Mutating a minibinder against a PTS sugar transporter subunit IIA

The target was subunit IIA of a PTS sugar transporter from a Planctomycetota bacterium, possibly a single domain of the full protein.

Target sequence: MQLCDLFTPGDFVIGLDVPDKWAAIERLVRQLEETGRIAAGSGAAVQAAVIEREKSMSTGMERGLALPHASLEGLPRVVACMGTIHDPRGLPFESIDQRPARIVVLLLVPRAQKLLHIRTLAEIARMLSRDSVRAALLAARSGEEAWNALAAGEATRSSTA

The starting binder was a helical miniprotein of 63 residues: QRERAERRRRAQEYFQRLFRLLPSLDDERLREAFFAFRREHFDSIGSLEEAFYSFADFVAERR

Here is the predicted structure of the unmutated complex.
């Protein structure tokens, strides 16, 4: 799977400025609803599902990455939204390494596609484990620049694999 | 001793979080794959991200 194909430039919120992880989830779900990536009127239910999952175990990972996610009934395809946080103090996400989040990727997966869910989470984690990709995403000033950072990371991984 | 214990504690946390974050652990075959993966890779996994993508590769190989 090409990770950059999961996103369009409109699936990035550059300079996410929110008070906590719950507000981050709300903002990213709103982006998806406003850009038509999820059904109009579904935002509250989608947000509730992601929040419920985040409450069961925090998705703060390492090196400033957080992966709030949910499996949803009736979702026709995988949908993702990424927020970057310009403030170097980041956003608390109860990460395993205690570092605040600077990149938050919201992932929504059709409930019936369990293997796709695992693979998608894994590919996001693999790409964002690379310092150069994280640095390029944090330097991006637009959704187009962020998308290009993912596309460049994909090209490098494919050619060296 | 203390460094070895800390490494094991971190590894335990990586696999515990991987287990809890996987959406398909009610699937017996995937659950069996998880425990086989943990058994084989416990000492080599150095981050949660690595645990995720290495498990995905492990499952894809269909051992």
């Amino acid at each position: 799977m090409q990770l950059c194909d999961l996103f369009t430039p409109g699936d990035f919120v550059i300079g996410l400025d929110v008070p906590d992880k719950w507000a981050a989830i709300e903002r990213l779900v709103r982006q998806l609803e406003e850009t038509g990536r999820i059904a109009a009127g579904s935002g509250a239910a989608v947000q509730a599902a992601v929040i419920e999952r985040e409450k069961s175990m925090s998705t703060g990972m390492e090196r400033g990455l957080a992966l709030p996610h949910a499996s949803l009934e009736g979702l026709p395809r995988v949908v993702a939204c990424m927020g970057t946080i310009h403030d170097p103090r980041g956003l608390p996400f109860e990460s395993i390494d205690q570092r605040p989040a600077r990149i938050v990727v919201l992932l929504l997966v059709p409930r019936a596609q369990k293997l796709l869910h695992i693979r998608t989470l894994a590919e996001i984690a693999r790409m964002l484990s690379r310092d150069s990709v994280r640095a390029a995403l944090l330097a991006a000033r637009s959704g187009e620049e962020a998308w290009n950072a993912l596309a460049a990371g994909e090209a490098t991984r494919s050619s060296t694999a | 001793q203390r460094e070895r214990a800390e490494r094991r504690r971190r590894a335990q946390e990586y696999f515990q979080r991987l287990f809890r974050l996987l959406p398909s652990l009610d699937d017996e075959r995937l659950r069996e794959a998880f425990f086989a993966f943990r058994r084989e890779h416990f000492d080599s996994i150095g981050s949660l991200e690595e645990a995720f993508y290495s498990f995905a590769d492990f499952v894809a190989e269909r051992r």

On one side of the target's site lay a helical stretch, where Leu115, Ile118, Leu121 and Ala122 offered a nonpolar surface flanked by the positive charges of Lys114 and Arg126. On the other were loops carrying Met57, Met61, Glu62 and Ile96. All the structures and binding outcomes here were computed, and none was measured. Each mutation was made in the binder and judged against the parent sequence, meaning the best design up to that point.

1. Glutamate in place of Leu22 came out behind in the prediction. The leucine, in the loop after the binder's first helix, had rested against the target's Ile118, and the mutant could not be placed on the target with confidence. A carboxylate is costly to strip of water, and probably made a poor neighbour for that hydrocarbon side chain.

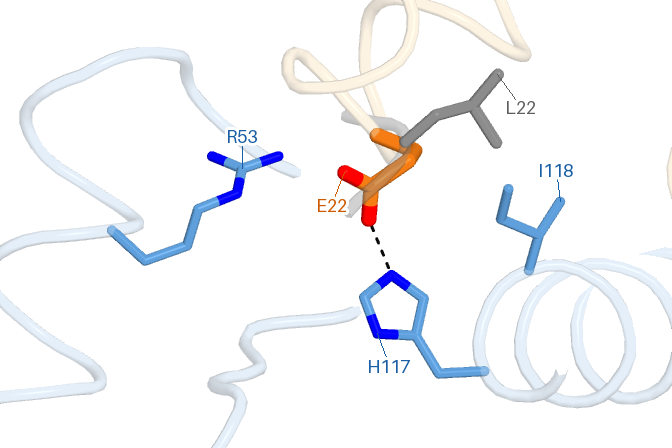
Glutamate in place of Leu22 near the target's Arg53, His117 and Ile118, with the old side chain gray, the new one orange and target residues blue. In every panel, a dashed line is a polar contact in that particular model; the text goes by what most predictions agree on, which may be fewer bonds.

2. With histidine in place of Phe55, in the third helix, computed binding went down sharply. The phenylalanine had also leaned on the target's Ile118, and again no reliable complex emerged. Histidine keeps a flat ring but is smaller and more polar, which suggested that the position needed a hydrophobic side chain, whether for the contact or for the binder's own fold.

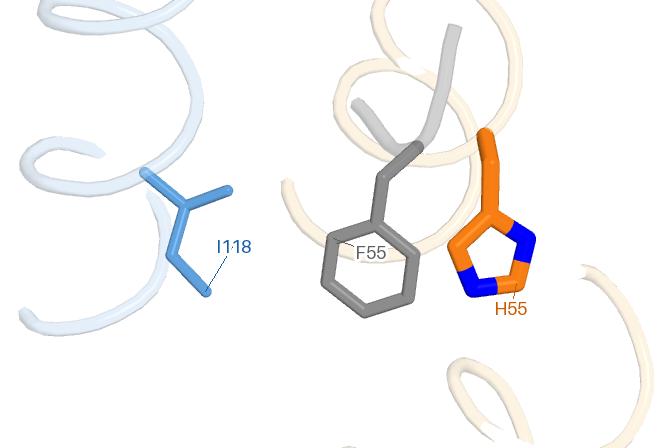
Histidine in place of Phe55, beside the target's Ile118.

3. Alanine in place of Glu49, also in the third helix, was predicted to bind better. The glutamate had touched the target's Met61 and Ala125 and formed a salt bridge with its Arg63, but it also sat against the like charge of the target's Glu62. Alanine kept the Ala125 contact and made a backbone hydrogen bond to Glu62, while the binder's Asp27 gained a salt bridge to the target's Lys114. Relieving the repulsion apparently outweighed the lost ion pair. This mutant became the parent sequence.

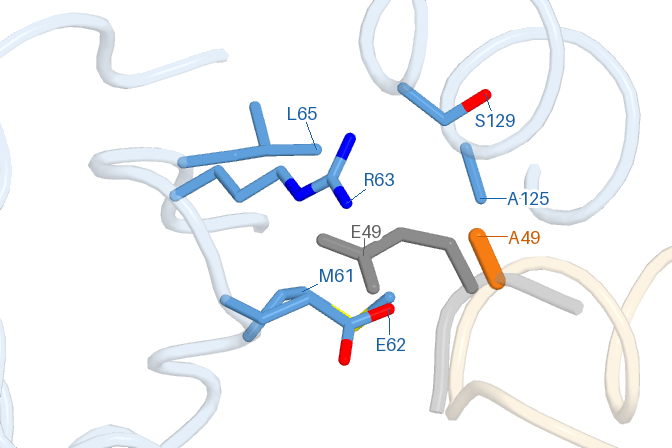
Alanine in place of Glu49, with the target's Met61, Glu62, Arg63 and Ala125.

4. Alanine in place of Asp26 left computed binding about level. This loop aspartate had formed a salt bridge with the target's Lys114, whereas alanine made no lasting contact. The binder's Asp27 and Leu30 now nestled against that lysine and may have compensated. The mutation was not kept.

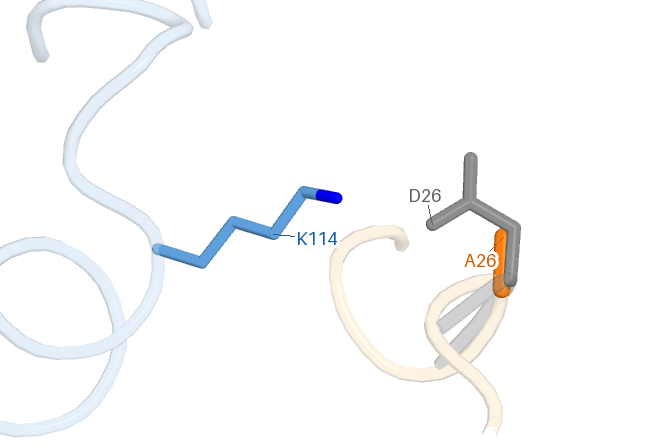
Alanine in place of Asp26, near the target's Lys114.

5. Methionine in place of Leu48, in the third helix, came out roughly even in the prediction. Like leucine, it lay against the target's Met61 and Ile96 and hydrogen-bonded to Glu62 through the backbone, although the binder's Ala49 lost its own bond to that glutamate. One flexible hydrophobic side chain seemed able to stand in for another, and the parent sequence stayed.

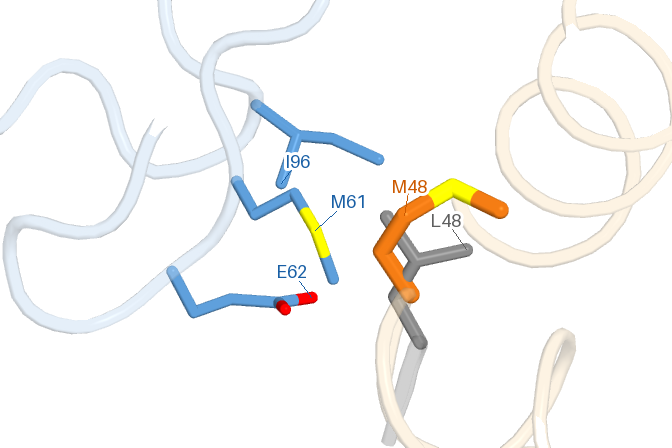
Methionine in place of Leu48, with the target's Met61, Glu62 and Ile96.

6. Leucine in place of Glu13, in the first helix, was expected neither to help nor to hurt. The glutamate had lain against the target's Ile96. Leucine might seem the more natural partner, but it only grazed the isoleucine, and the binder's Asp26 lost its salt bridge to the target's Lys114. Leucine was not adopted.

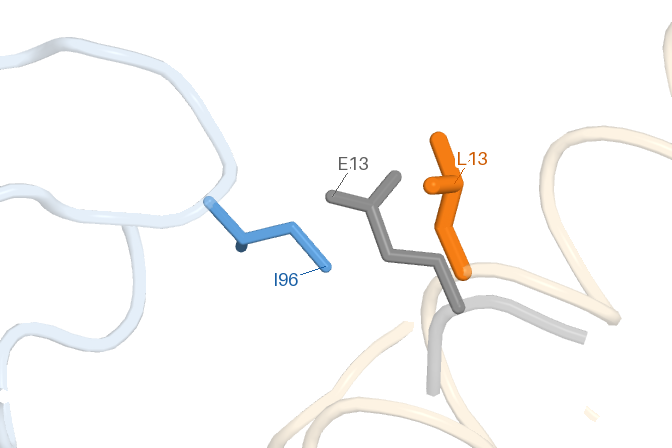
Leucine in place of Glu13, near the target's Ile96.

7. With aspartate in place of Glu13, predicted binding was again essentially unchanged. The shorter acid still reached the target's Ile96, though the binder's Ser24 and Asp27 lost their contacts with the target's Lys114. Neither the charge nor the exact length of Glu13 appeared critical, and it remained in the parent sequence.

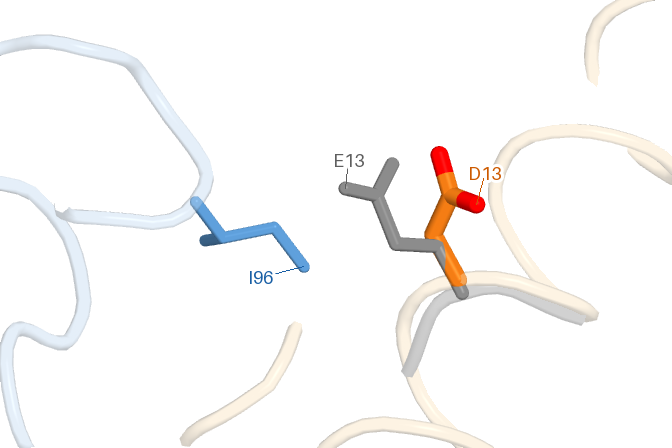
Aspartate in place of Glu13, near the target's Ile96.

8. Phenylalanine in place of Tyr53, in the third helix, was about as likely to bind, by the model. Both rings lay against the target's Ala122 and Arg126, so the tyrosine's hydroxyl seemed to contribute little. With nothing gained overall, tyrosine stayed.

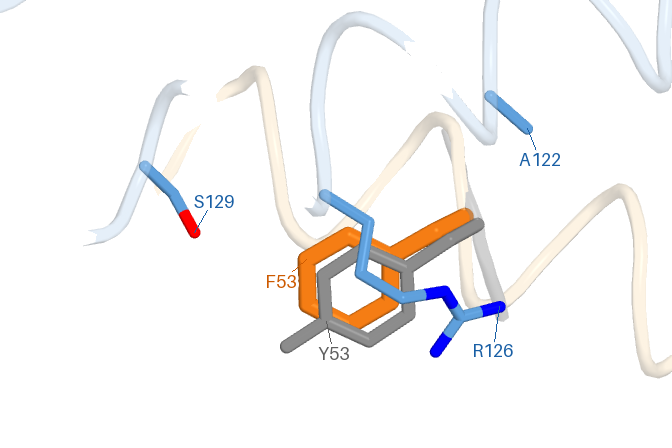
Phenylalanine in place of Tyr53, with the target's Ala122, Arg126 and Ser129.

9. Valine in place of Asp27 was predicted to bind far worse. The loop aspartate had been paired with the target's Lys114, and the mutant had no dependable binding geometry. That salt bridge alone hardly explained the drop, since it had disappeared harmlessly in mutant 7. Aspartates often stabilize turns and the starts of helices, so a branched, nonpolar valine may also have distorted the loop.

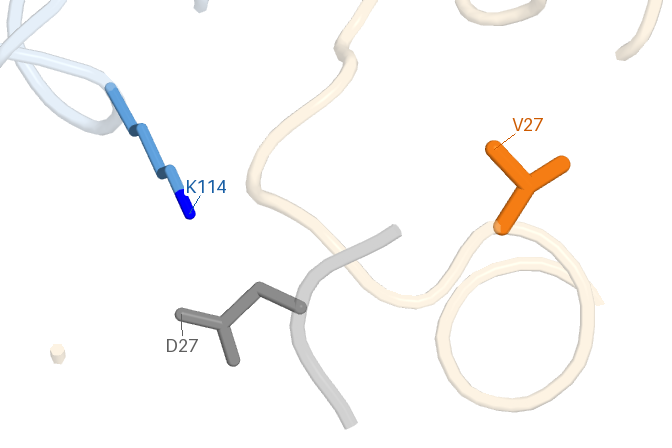
Valine in place of Asp27, laid onto the parent sequence's pose beside the target's Lys114.

10. Tyrosine in place of Glu13 came out behind in the prediction. It still touched the target's Ile96, but the binder's Arg17 came away from that residue, its Leu21 left the target's Met57, and its Ala49 lost the bond to the target's Glu62. Some new contacts formed, including one from Arg17 to the backbone of the target's Ser58. Since leucine and aspartate had been tolerated, the ring's bulk may have unsettled its neighbours.

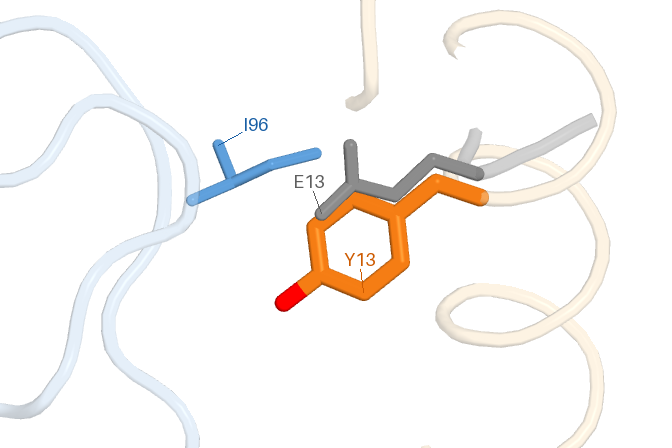
Tyrosine in place of Glu13, next to the target's Ile96.

11. With alanine in place of Tyr53, computed binding went down. The methyl group scarcely reached the target's Ala122 and Arg126, which the ring had covered. The binder's Ala56 and Val59 met the target's Ile118 and Leu115, respectively, but polar links from the binder's Asp26 and Ala49 were lost. Set beside the neutral phenylalanine mutant, this pointed to the ring as the useful part of Tyr53.

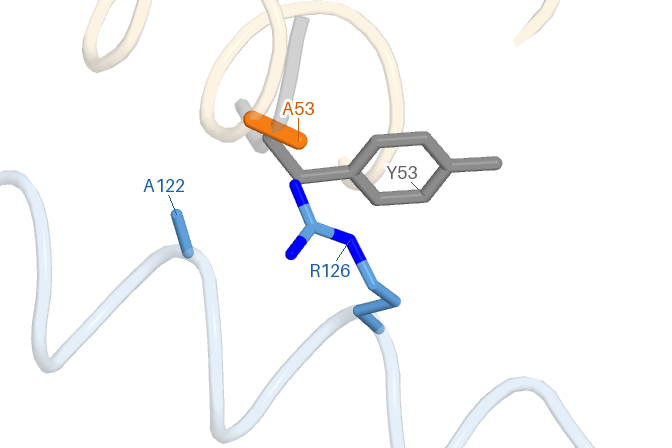
Alanine in place of Tyr53, facing the target's Ala122 and Arg126.

12. Tyrosine in place of Arg17, in the first helix, was less likely to bind, by the model. Arginine had done two jobs, lying along the target's Met57 and Ile96 while hydrogen-bonding to the backbone of its Gly60 and Glu94. Tyrosine preserved only the packing, and several contacts elsewhere fell away. A long side chain tipped with hydrogen-bond donors probably suited these loops better than a rigid ring.

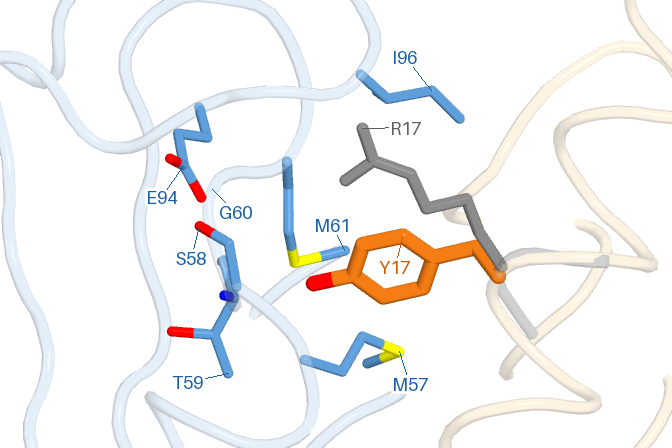
Tyrosine in place of Arg17, among the target's Met57, Gly60, Glu94 and Ile96.

13. Phenylalanine in place of Leu30, in the second helix, came out ahead in the prediction. Leucine had touched the target's Leu115 and Ile118; the ring kept both and extended to Lys114. The binder's Leu21 also gained contact with the target's His69. The broader side chain presumably covered this nonpolar patch more fully, including the hydrocarbon stem of the lysine. It joined Ala49 in the parent sequence.

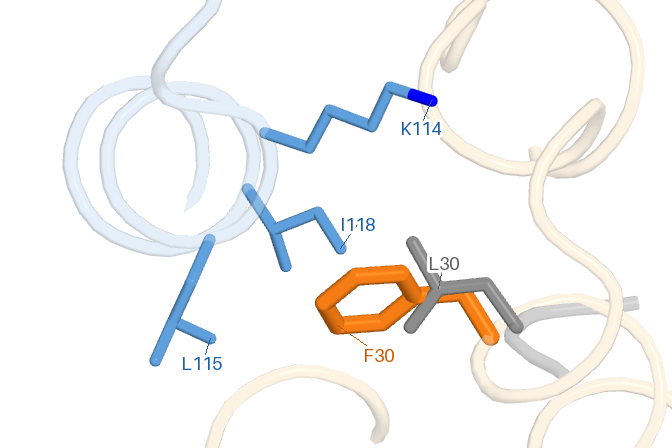
Phenylalanine in place of Leu30, with the target's Lys114, Leu115 and Ile118.

14. Methionine in place of Phe52, in the third helix, made no real difference to computed binding. It retained the ring's contacts with the target's Met61 and Leu121 and added Ala122. Hydrophobic bulk seemed sufficient here, aromatic or not, and the mutation was not carried forward.

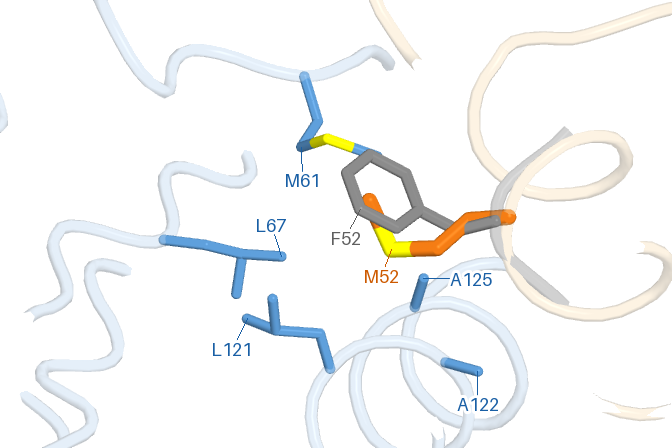
Methionine in place of Phe52, with the target's Met61, Leu121 and Ala122.

15. Isoleucine in place of Leu48 was expected to hurt. It kept leucine's contacts with the target's Met61, Glu62 and Ile96, and further contacts appeared nearby. The binder's Ala49 lost its bond to Glu62, but that had also happened with the neutral methionine. The contacts therefore gave no clear explanation; branching close to the backbone may have fitted the helix less well.

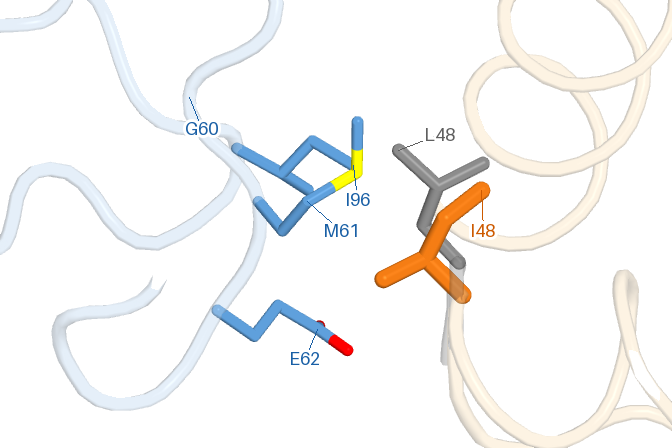
Isoleucine in place of Leu48, with the target's Met61, Glu62 and Ile96.

16. Lysine in place of Tyr53 fell far behind in the prediction. It only brushed the target's Ala122 and gave up the contact with Arg126, which also lost its salt bridge to the binder's Asp57. Beyond removing the ring, as alanine had, lysine brought a positive charge near that arginine, a plausible reason for the larger penalty.

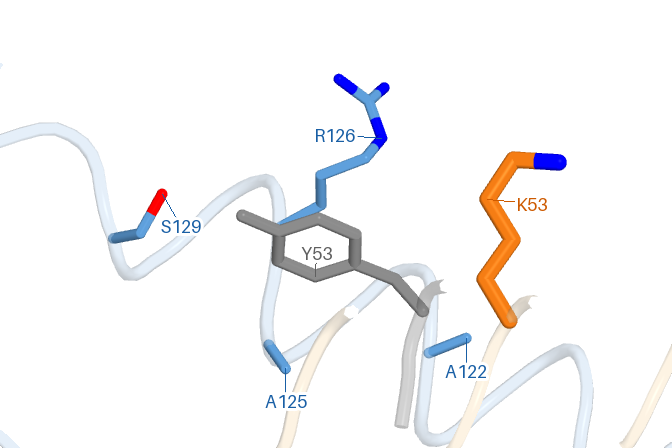
Lysine in place of Tyr53, near the target's Ala122, Ala125 and Arg126.

17. With arginine in place of Leu48, computed binding went down steeply. Leucine had been tucked against the target's Met61 and Ile96, and the mutant yielded no trustworthy complex. Although the target's Glu62 was close enough to look like a partner, the large charged group probably could not be accommodated between those hydrophobic residues.

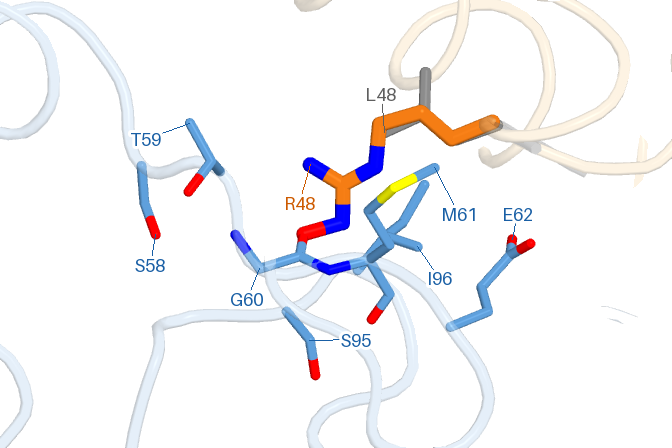
Arginine in place of Leu48, with the target's Met61, Glu62 and Ile96.

18. Tyrosine in place of Ala56, in the third helix, was predicted to bind better. Alanine had made only glancing contact with the target's Ile118 and Ala122. The ring settled against both and reached Leu115 and Arg119, while the binder's Ser24 gained a hydrogen bond to the backbone of the target's Lys114. Tyrosine appeared to fill space left empty over the target helix, and it was kept.

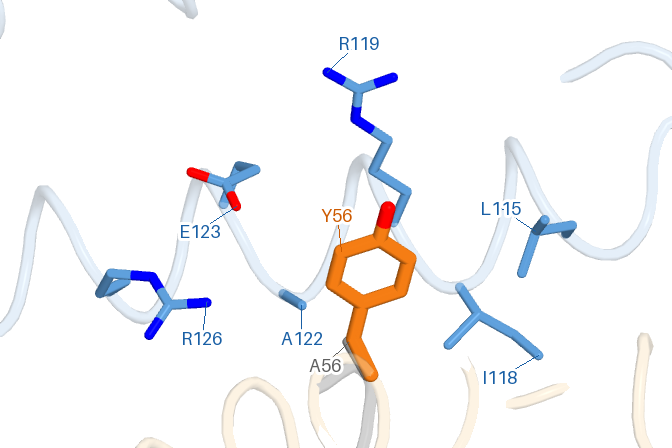
Tyrosine in place of Ala56, with the target's Leu115, Ile118, Arg119 and Ala122.

The best design combined phenylalanine in place of Leu30, alanine in place of Glu49 and tyrosine in place of Ala56. It was predicted to bind far better than the starting binder, with a confidently modelled interface.

Final sequence: QRERAERRRRAQEYFQRLFRLLPSLDDERFREAFFAFRREHFDSIGSLAEAFYSFYDFVAERR

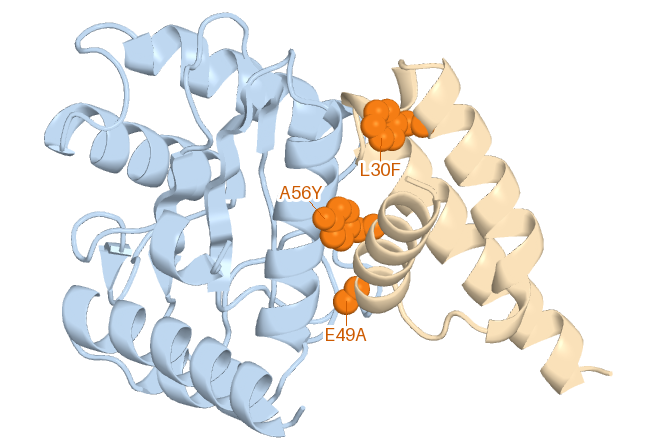
The whole final complex, with the target pale blue, the binder pale orange and the side chains that differ from the start as orange spheres.

Above all, the predictions favored generous hydrophobic cover of the target helix around Leu115, Ile118 and Ala122. On the binder, that meant large rings at positions 30 and 56, leucine at 22 and phenylalanine at 55. Position 53 did best with an aromatic ring against the target's Arg126, while 52 accepted phenylalanine or methionine.

Facing the target's loops, the predictions favored leucine or methionine at binder position 48 and a small, uncharged residue at 49. Arginine was preferred to tyrosine at 17, although its hydrogen bonds were not evident in the final model. Aspartate was worth keeping at 27, whereas Asp26 was dispensable and position 13 tolerated changes short of a bulky ring. The things to avoid were charged or more polar side chains at the hydrophobic positions 22, 48 and 55, isoleucine at 48, an acid beside the target's Glu62, and lysine in place of the ring beside its Arg126.